Q: The target is a YdhG-like domain-containing protein from Bernardetia, possibly just one domain of it: MKKSEAVSEYFFKQEKYQNELFYLRKLIFEQLPNVKESIKWKMPFYDYQKKPLLYLRPIKENLIIGFMDGANLEDEEHLFAQKSLSLKRIRYLYFPQIIEQENIENLTEKEIEIQNKELQLFEQNFCKMLQKATIFIDNKSANS

The starting minibinder is: MSIKEMIRNLKKIIKDLNEIGDEIERMKKSGEVDKEKAEDAEDAVEFALEMLDDVIDDLEEMLQ

This is the structural model for those sequences.
């Protein structure tokens, strides 16, 4: 398992989503200890078995996790979003909107619980789709 | 050139890029080209399409 210095430098430059990017890196390596991370197209990419698996993209008000083979994955719960019909393969998950520090000082215990539940649900969904993506890549390699 | 014309031009580029992606896939399956390099090109085409869609979205916001 090898963390890329270039990806770390990318993360440190992000003023929004920096903590979320480090959190996603942690999840990815926990699930896939041998995954390779790199900078491609000026953003973090993760390769599984030398094939592109996903990328992390902060854009405008969102943090997008783009799955390179998302359209090929069974998505019974409709977790993926599709930007346009022109995209044949790429599908995305959106990282949940986390209440910013400027607004959190008076959060109730109930509001904190709701935010934590939303993050837990995202983690479950992300890891589920991550597993499906690796299975697809494994099957693609076996059939070539 | 108007914003609407820019959007129209980008949609034409997207269509052509999709056709190029289809041709790369055909060449890969026929064995005319190296499979791994063709897969890299297919991935790059798909990613470029995403970026062009973003440009169109930004231009459409400028019309509002």
């Amino acid at each position: 398992m090898k963390k890329s210095e270039a990806v770390s430098e990318y993360f440190f430059k992000q003023e929004k989503y920096q903590n979320e990017l480090f959190y996603l890196r942690k999840l990815i390596f926990e699930q896939l200890p041998n995954v390779k991370e790199s900078i491609k197209w000026k953003m973090p990419f993760y390769d599984y078995q030398k094939k592109p698996l996903l990328y992390l993209r902060p854009i405008k008000e969102n943090l997008i996790i783009g799955f390179m083979d998302g359209a090929n994955l069974e998505d019974e719960e409709h977790l993926f979003a599709q930007k346009s019909l022109s995209l044949k393969r790429i599908r995305y998950l959106y990282f949940p909107q986390i209440i910013e520090q400027e607004n959190i000082e008076n959060l109730t215990e109930k509001e904190i619980e709701i935010q934590n539940k939303e993050l837990q649900l995202f983690e479950q969904n992300f890891c589920k789709m991550l597993q499906k993506a690796t299975i697809f890549i494994d099957n693609k390699s076996a059939n070539s | 050139m108007s914003i609407k014309e820019m959007i129209r031009n980008l949609k034409k580029i997207i269509k052509d890029l999709n056709e190029i992606g289809d041709e790369i896939e055909r060449m890969k399956k026929s064995g005319e080209v190296d499979k791994e390099k063709a897969e890299d090109a297919e991935d790059a085409v798909e990613f470029a399409l995403e970026m062009l869609d973003d440009v169109i979205d930004d231009l459409e916001e400028m019309l509002q």

A: All structures and changes in binding described here are computed, not measured.

Q: The first step makes two swaps in the binder, K35S and E61Q. What happens?

A: The pair is predicted to be tolerated, with no gain, so the starting design remains the running best. Both positions lie on the binder's second helix. K35 rests against the target's S144 and E61 forms a salt bridge with its K60, while neither replacement keeps a steady contact. These interactions therefore seem dispensable.

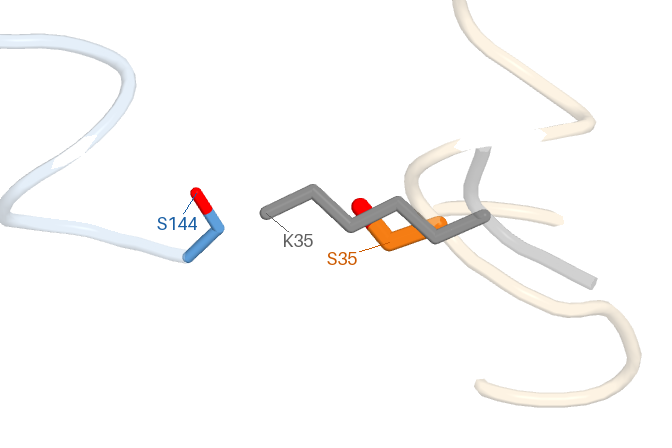
K35S near the target's S144, with the old side chain in gray, the new one in orange and target residues in blue. Dashes in these pictures mark polar contacts in a single prediction; the description keeps to bonds found in a majority of the models.

Q: What about E42V with D54N?

A: Together they are expected to hurt, and both are dropped. On the second helix, E42 only grazes the target's R89, but D54 forms salt bridges with its R57 and K83. The altered binder has no reliable modelled placement. Removing the charge at 54 is a plausible cause, though the two swaps cannot be separated.

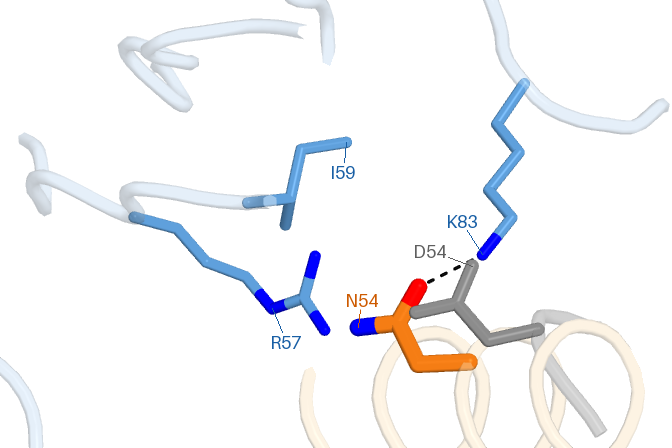
D54N with the target's R57, I59 and K83.

Q: How does I14V fare, on the first helix?

A: It makes no real difference to predicted binding and is not kept. Isoleucine and valine both just brush the target's S86, so the methyl group removed probably contributes little.

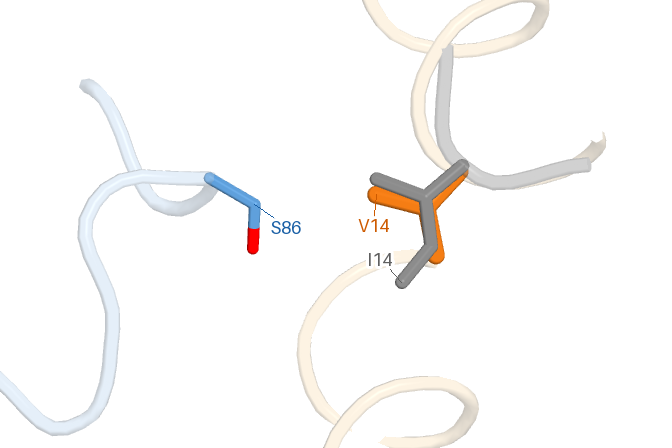
I14V beside the target's S86.

Q: And D22Y combined with D43E?

A: This step is predicted to be damaging, so the running best stands. D22, on the first helix, pairs with the target's K88. D43, on the second, lies against the target's M68 and pairs with R89. With both changed, the binder's position is too uncertain to read new contacts. Tyrosine gives up the charge facing K88, which may matter, but this step cannot assign blame.

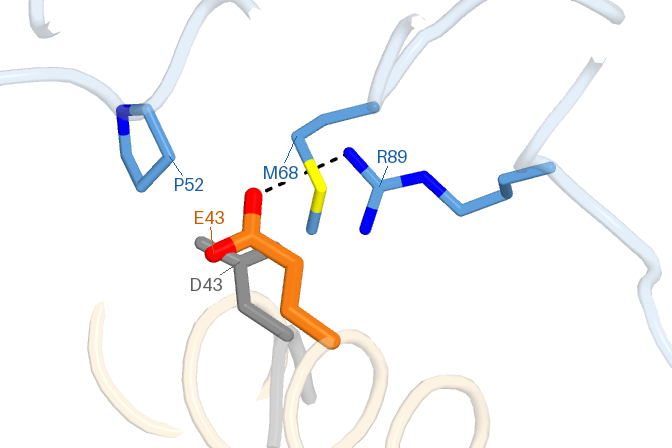
D43E with the target's P52, M68 and R89.

Q: What does F47Y do?

A: It is predicted to be tolerated, without earning a place. Midway along the second helix, F47 nestles among the target's W41, M43, F45 and Y55, a largely hydrophobic patch. Tyrosine keeps W41 and M43 and adds a hydrogen bond to the W41 backbone, but loses F45 and Y55. The new bond may roughly offset the lost packing.

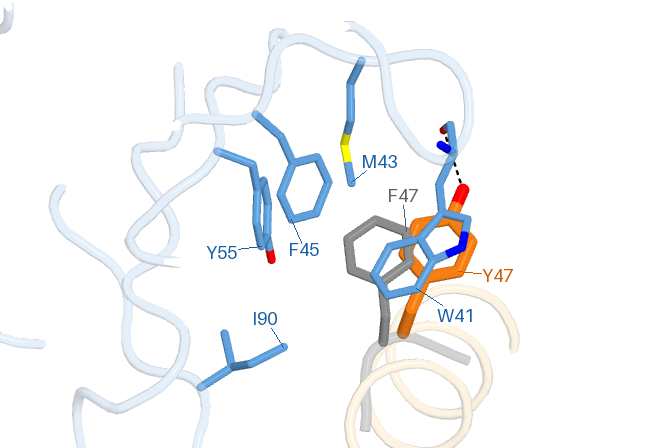
F47Y among the target's W41, M43, F45, Y55 and I90.

Q: What follows from E39A?

A: Predicted binding stays about level, and E39 is retained. This second-helix glutamate forms a salt bridge with the target's K51, whereas alanine has no stable partner. Surface salt bridges compete with water and often add little, which may be the case here.

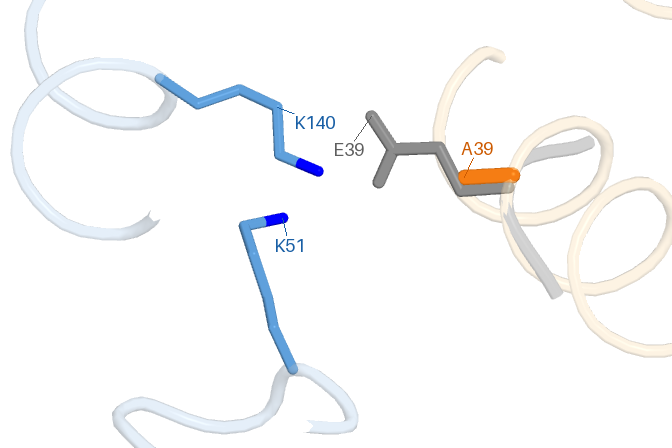
E39A with the target's K51 and K140.

Q: How about D43Y?

A: The swap is expected neither to help nor to hurt, and is set aside. Tyrosine gives up the salt bridge to the target's R89, but packs against P52, M68, D69 and R89 and hydrogen-bonds to D69 and K140. Elsewhere, the binder's E25 and E46 gain salt bridges to K88 and R89, while its E39 loses K51 and its D53 loses contacts with K83 and S86. The gains and losses appear to cancel.

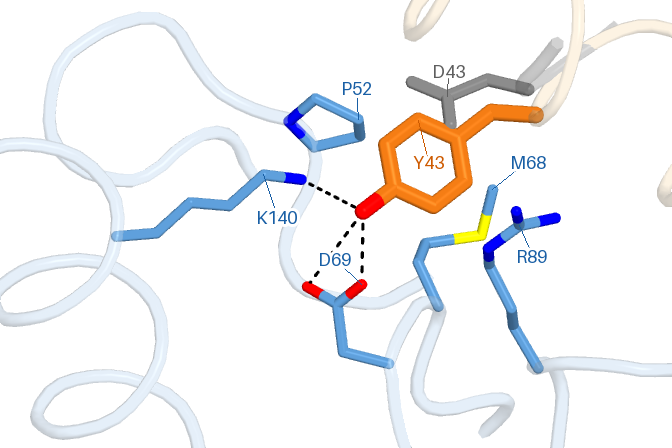
D43Y with the target's P52, M68, D69, R89 and K140.

Q: What is the outcome of F47M?

A: It is predicted to be advantageous, and this design becomes the running best. Methionine keeps the ring's contacts with the target's W41, M43, F45 and Y55 and also reaches M68. Its long, flexible, nonpolar chain probably follows the shape of this patch more closely than a rigid ring does.

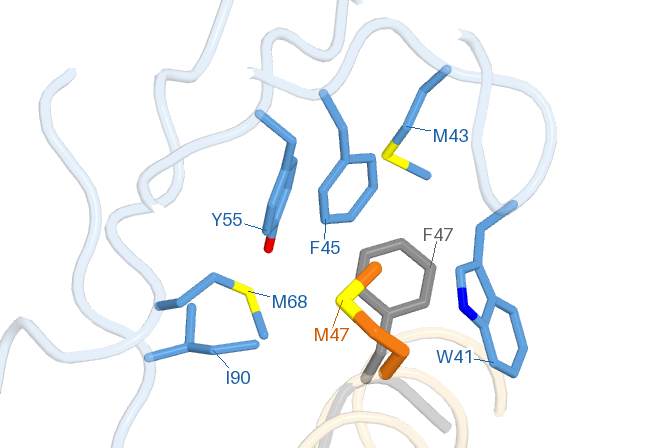
F47M among the target's W41, M43, F45, Y55, M68 and I90.

Q: With M47 in place, what does E42D do?

A: No appreciable change is predicted, so E42 stays. The glutamate hardly meets the target's R89, while the shorter aspartate forms a salt bridge with it. Evidently an extra ion pair in the model need not improve a design.

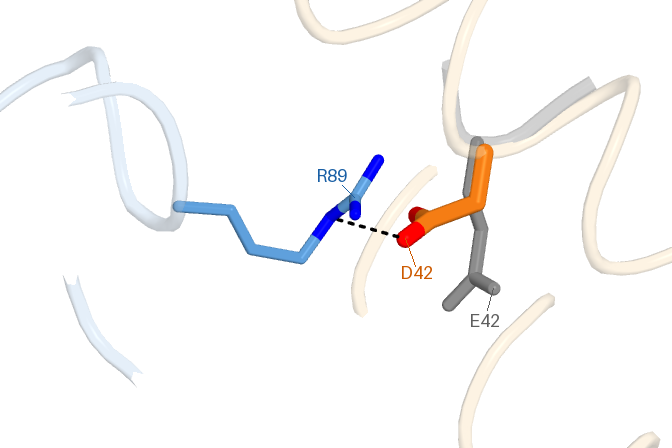
E42D beside the target's R89.

Q: And D22E?

A: Lengthening this acid is predicted to be tolerated, and the running best is unchanged. Either side chain forms a salt bridge with the target's K88, perhaps because lysine is flexible enough to meet both. The binder's E46 loses a hydrogen bond to the target's I90 backbone, at no apparent cost.

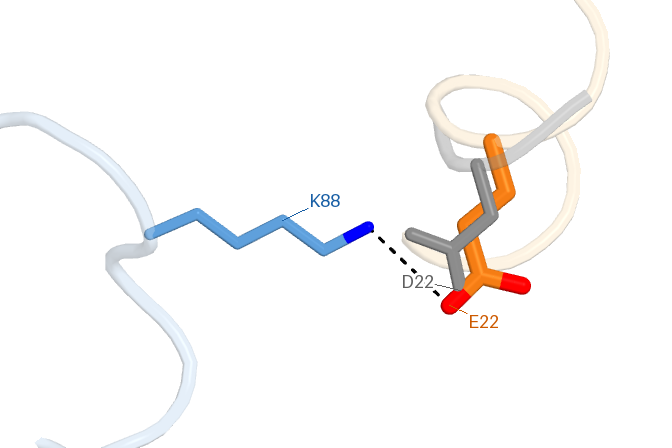
D22E facing the target's K88.

Q: What happens with E50Q?

A: The predicted effect is neutral, and the swap is not carried forward. E50, on the second helix, hydrogen-bonds to the target's Y55 and Y92, packs against them and L87, and pairs with R57. Glutamine keeps the tyrosine bonds, loses L87 and lies against R57 without a salt bridge. The binder's E46 also loses its bond to I90, and its D53 leaves K83. Hydrogen bonding and shape may matter more than charge at position 50.

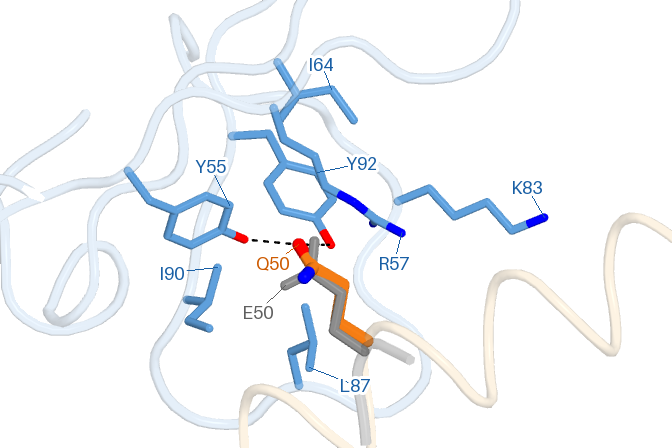
E50Q with the target's Y55, R57, I64, K83, L87, I90 and Y92.

Q: What if D22E comes together with A48V?

A: The combination is expected to be tolerated but no better, so neither is adopted. E22 again pairs with the target's K88. On the second helix, A48 scarcely reaches the target's W41, and valine packs against it. The binder's M51 shifts from R57 to W41, and its D53 loses K83. Since D22E alone is also neutral, the added packing on the tryptophan seems to bring no net benefit.

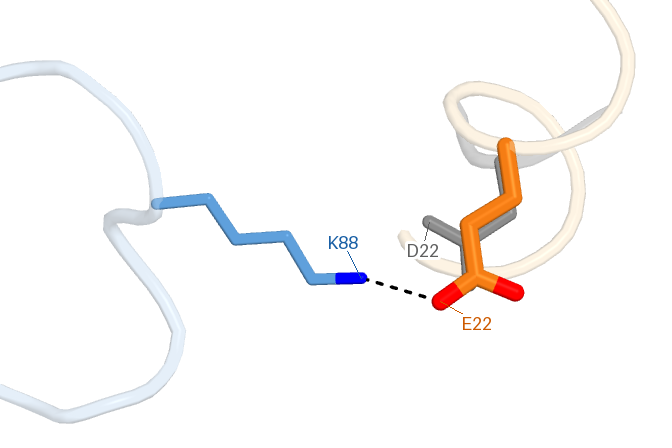
D22E and the target's K88.

Q: How does N18Q turn out?

A: This swap is expected to help, and it joins M47 in the running best. From the first helix, N18 only skims the target's S86 and K88. Glutamine, one methylene longer, hydrogen-bonds to the S86 backbone. The binder's E25 also gains a salt bridge with K88, while its D53 stops packing on K83. The extra reach likely lets the first helix hold this target loop more securely.

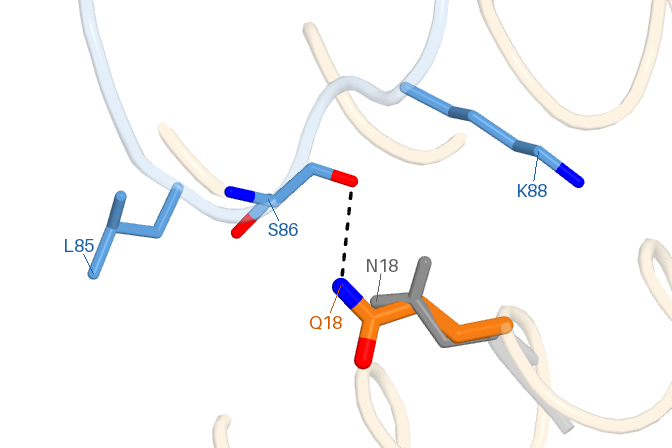
N18Q with the target's L85, S86 and K88.

Q: What about S2T?

A: Predicted binding is essentially unaffected, and S2 remains. The position is in a loop at the binder's N-terminus, where neither serine nor threonine has any lasting contact with the target.

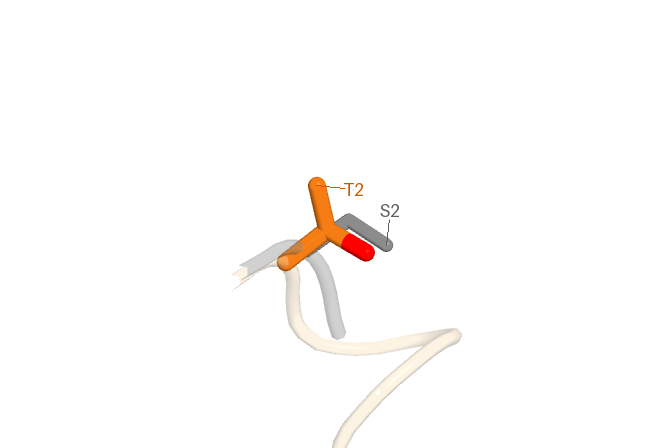
S2T, with no target residue close enough to be drawn.

Q: What does D43E do when paired with M51K?

A: The pair is predicted to be highly advantageous, and both enter the running best. E43 keeps the contact with the target's M68, trades the R89 salt bridge for one with K40, and hydrogen-bonds to W41. M51, on the second helix, packs on the target's R57; lysine instead puts a positive charge near that arginine. The binder's E50 now packs on R57, and its K28 comes close to the like-charged R89. Its E46 loses packing on R89 and the I90 backbone bond, and its M47 loses M43.

The new reach to K40 and W41 is an attractive explanation, but neither swap is tested alone, and D43E also appears in the unfavorable pairing with D22Y. The contacts do not explain what K51 contributes.

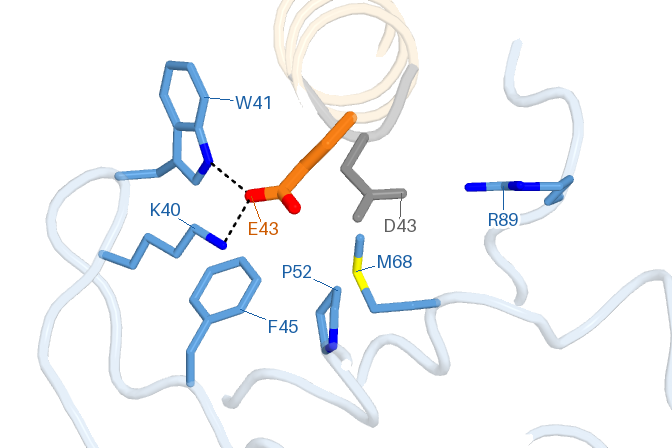
D43E with the target's K40, W41, F45, P52, M68 and R89.

Q: What comes of E46R with M47F?

A: These swaps are expected to hurt badly, and both are discarded. On the second helix, E46 lies against the target's L87, K88 and I90 and hydrogen-bonds to the backbone of K88 and R89, while M47 packs on W41, Y55 and M68. After the change, no dependable binding arrangement emerges. Arginine cannot accept hydrogen bonds as a carboxylate does, and it brings positive charge to a basic loop. That makes it the likelier culprit, since earlier designs accommodate F47, but undoing the methionine gain may contribute too.

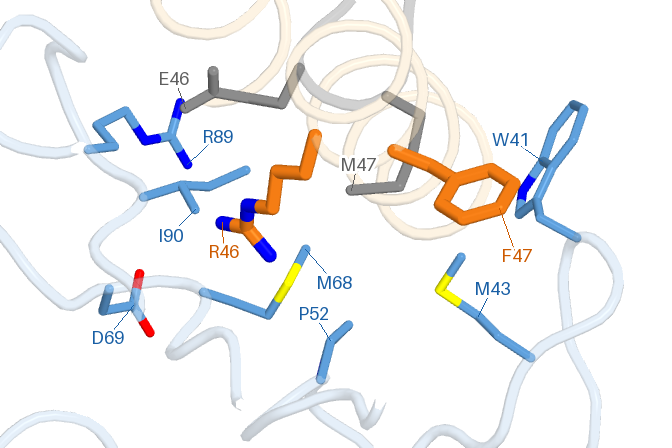
E46R and M47F with the target's W41, M43, P52, M68, D69, R89 and I90.

Q: And M47V by itself?

A: Valine is predicted to be severely damaging, so M47 stays. It touches the target's W41 and M43 but loses Y55 and M68. The binder's E43 loses its hydrogen bond to W41 and its E46 loses L87. New packing of E43 on P52, E46 on R89 and E50 on Y92 does not compensate, nor does K28 parting from R89. Short, branched valine probably underfills a patch that methionine, phenylalanine and tyrosine can occupy, and it is also less suited to a helix.

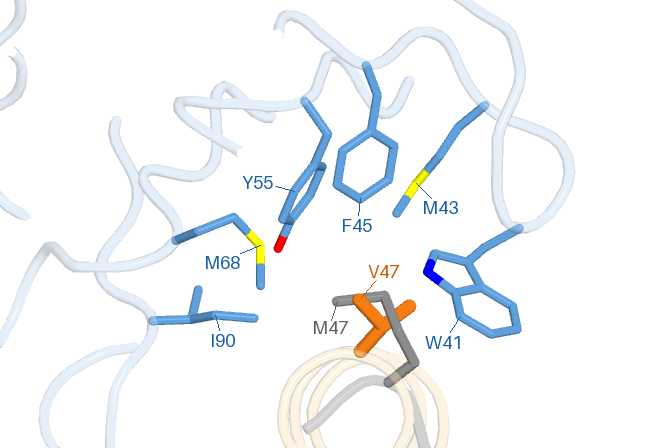
M47V among the target's W41, M43, F45, Y55, M68 and I90.

Q: Which design is best overall?

A: It is the one carrying N18Q, D43E, F47M and M51K, which has a confidently modelled interface and is predicted to bind far better than the start.

Its sequence is: MSIKEMIRNLKKIIKDLQEIGDEIERMKKSGEVDKEKAEDAEEAVEMALEKLDDVIDDLEEMLQ

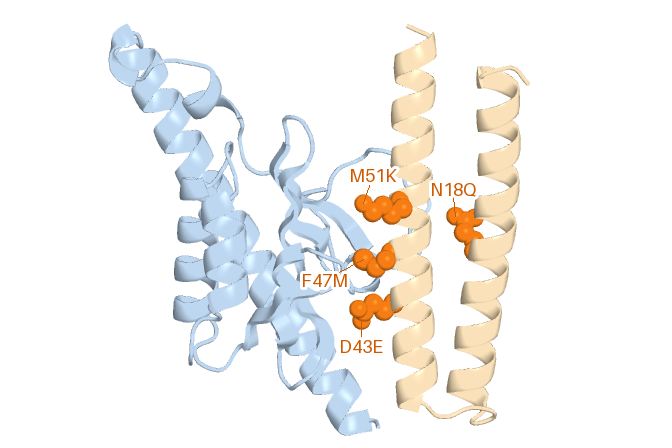
The whole final complex, with the target in pale blue, the binder in pale orange and side chains that differ from the start as orange spheres.

Q: What does this target want from a binder?

A: The predictions favor a helix that places a long hydrophobic side chain among polar, mostly acidic ones. Binder position 47 is the clearest case: against the target's W41, Y55 and M68, methionine does best, aromatic rings are workable and valine is strongly disfavored. On the neighboring helix, glutamine at 18 is favored, apparently because it reaches the target's S86 backbone.

Around that center, the best design uses E43 to meet the target's K40 and W41, though its benefit is seen only together with K51 in the binder. E46 holds the backbone of the target's K88 and R89, and position 50 bonds to Y55 and Y92 as either glutamate or glutamine. The binder's D53 bonds to S86, and its D22, E25, D54, D57 and D58 pair with the target's K88, R57, K83 and K60.

The predictions argue against a short side chain at 47 and, less certainly because the evidence comes from paired swaps, against reversing the charge at 46 or removing it at 22 or 54. The salt bridges from binder positions 39 and 61 look optional, and added contacts at 42 and 48 bring no predicted gain.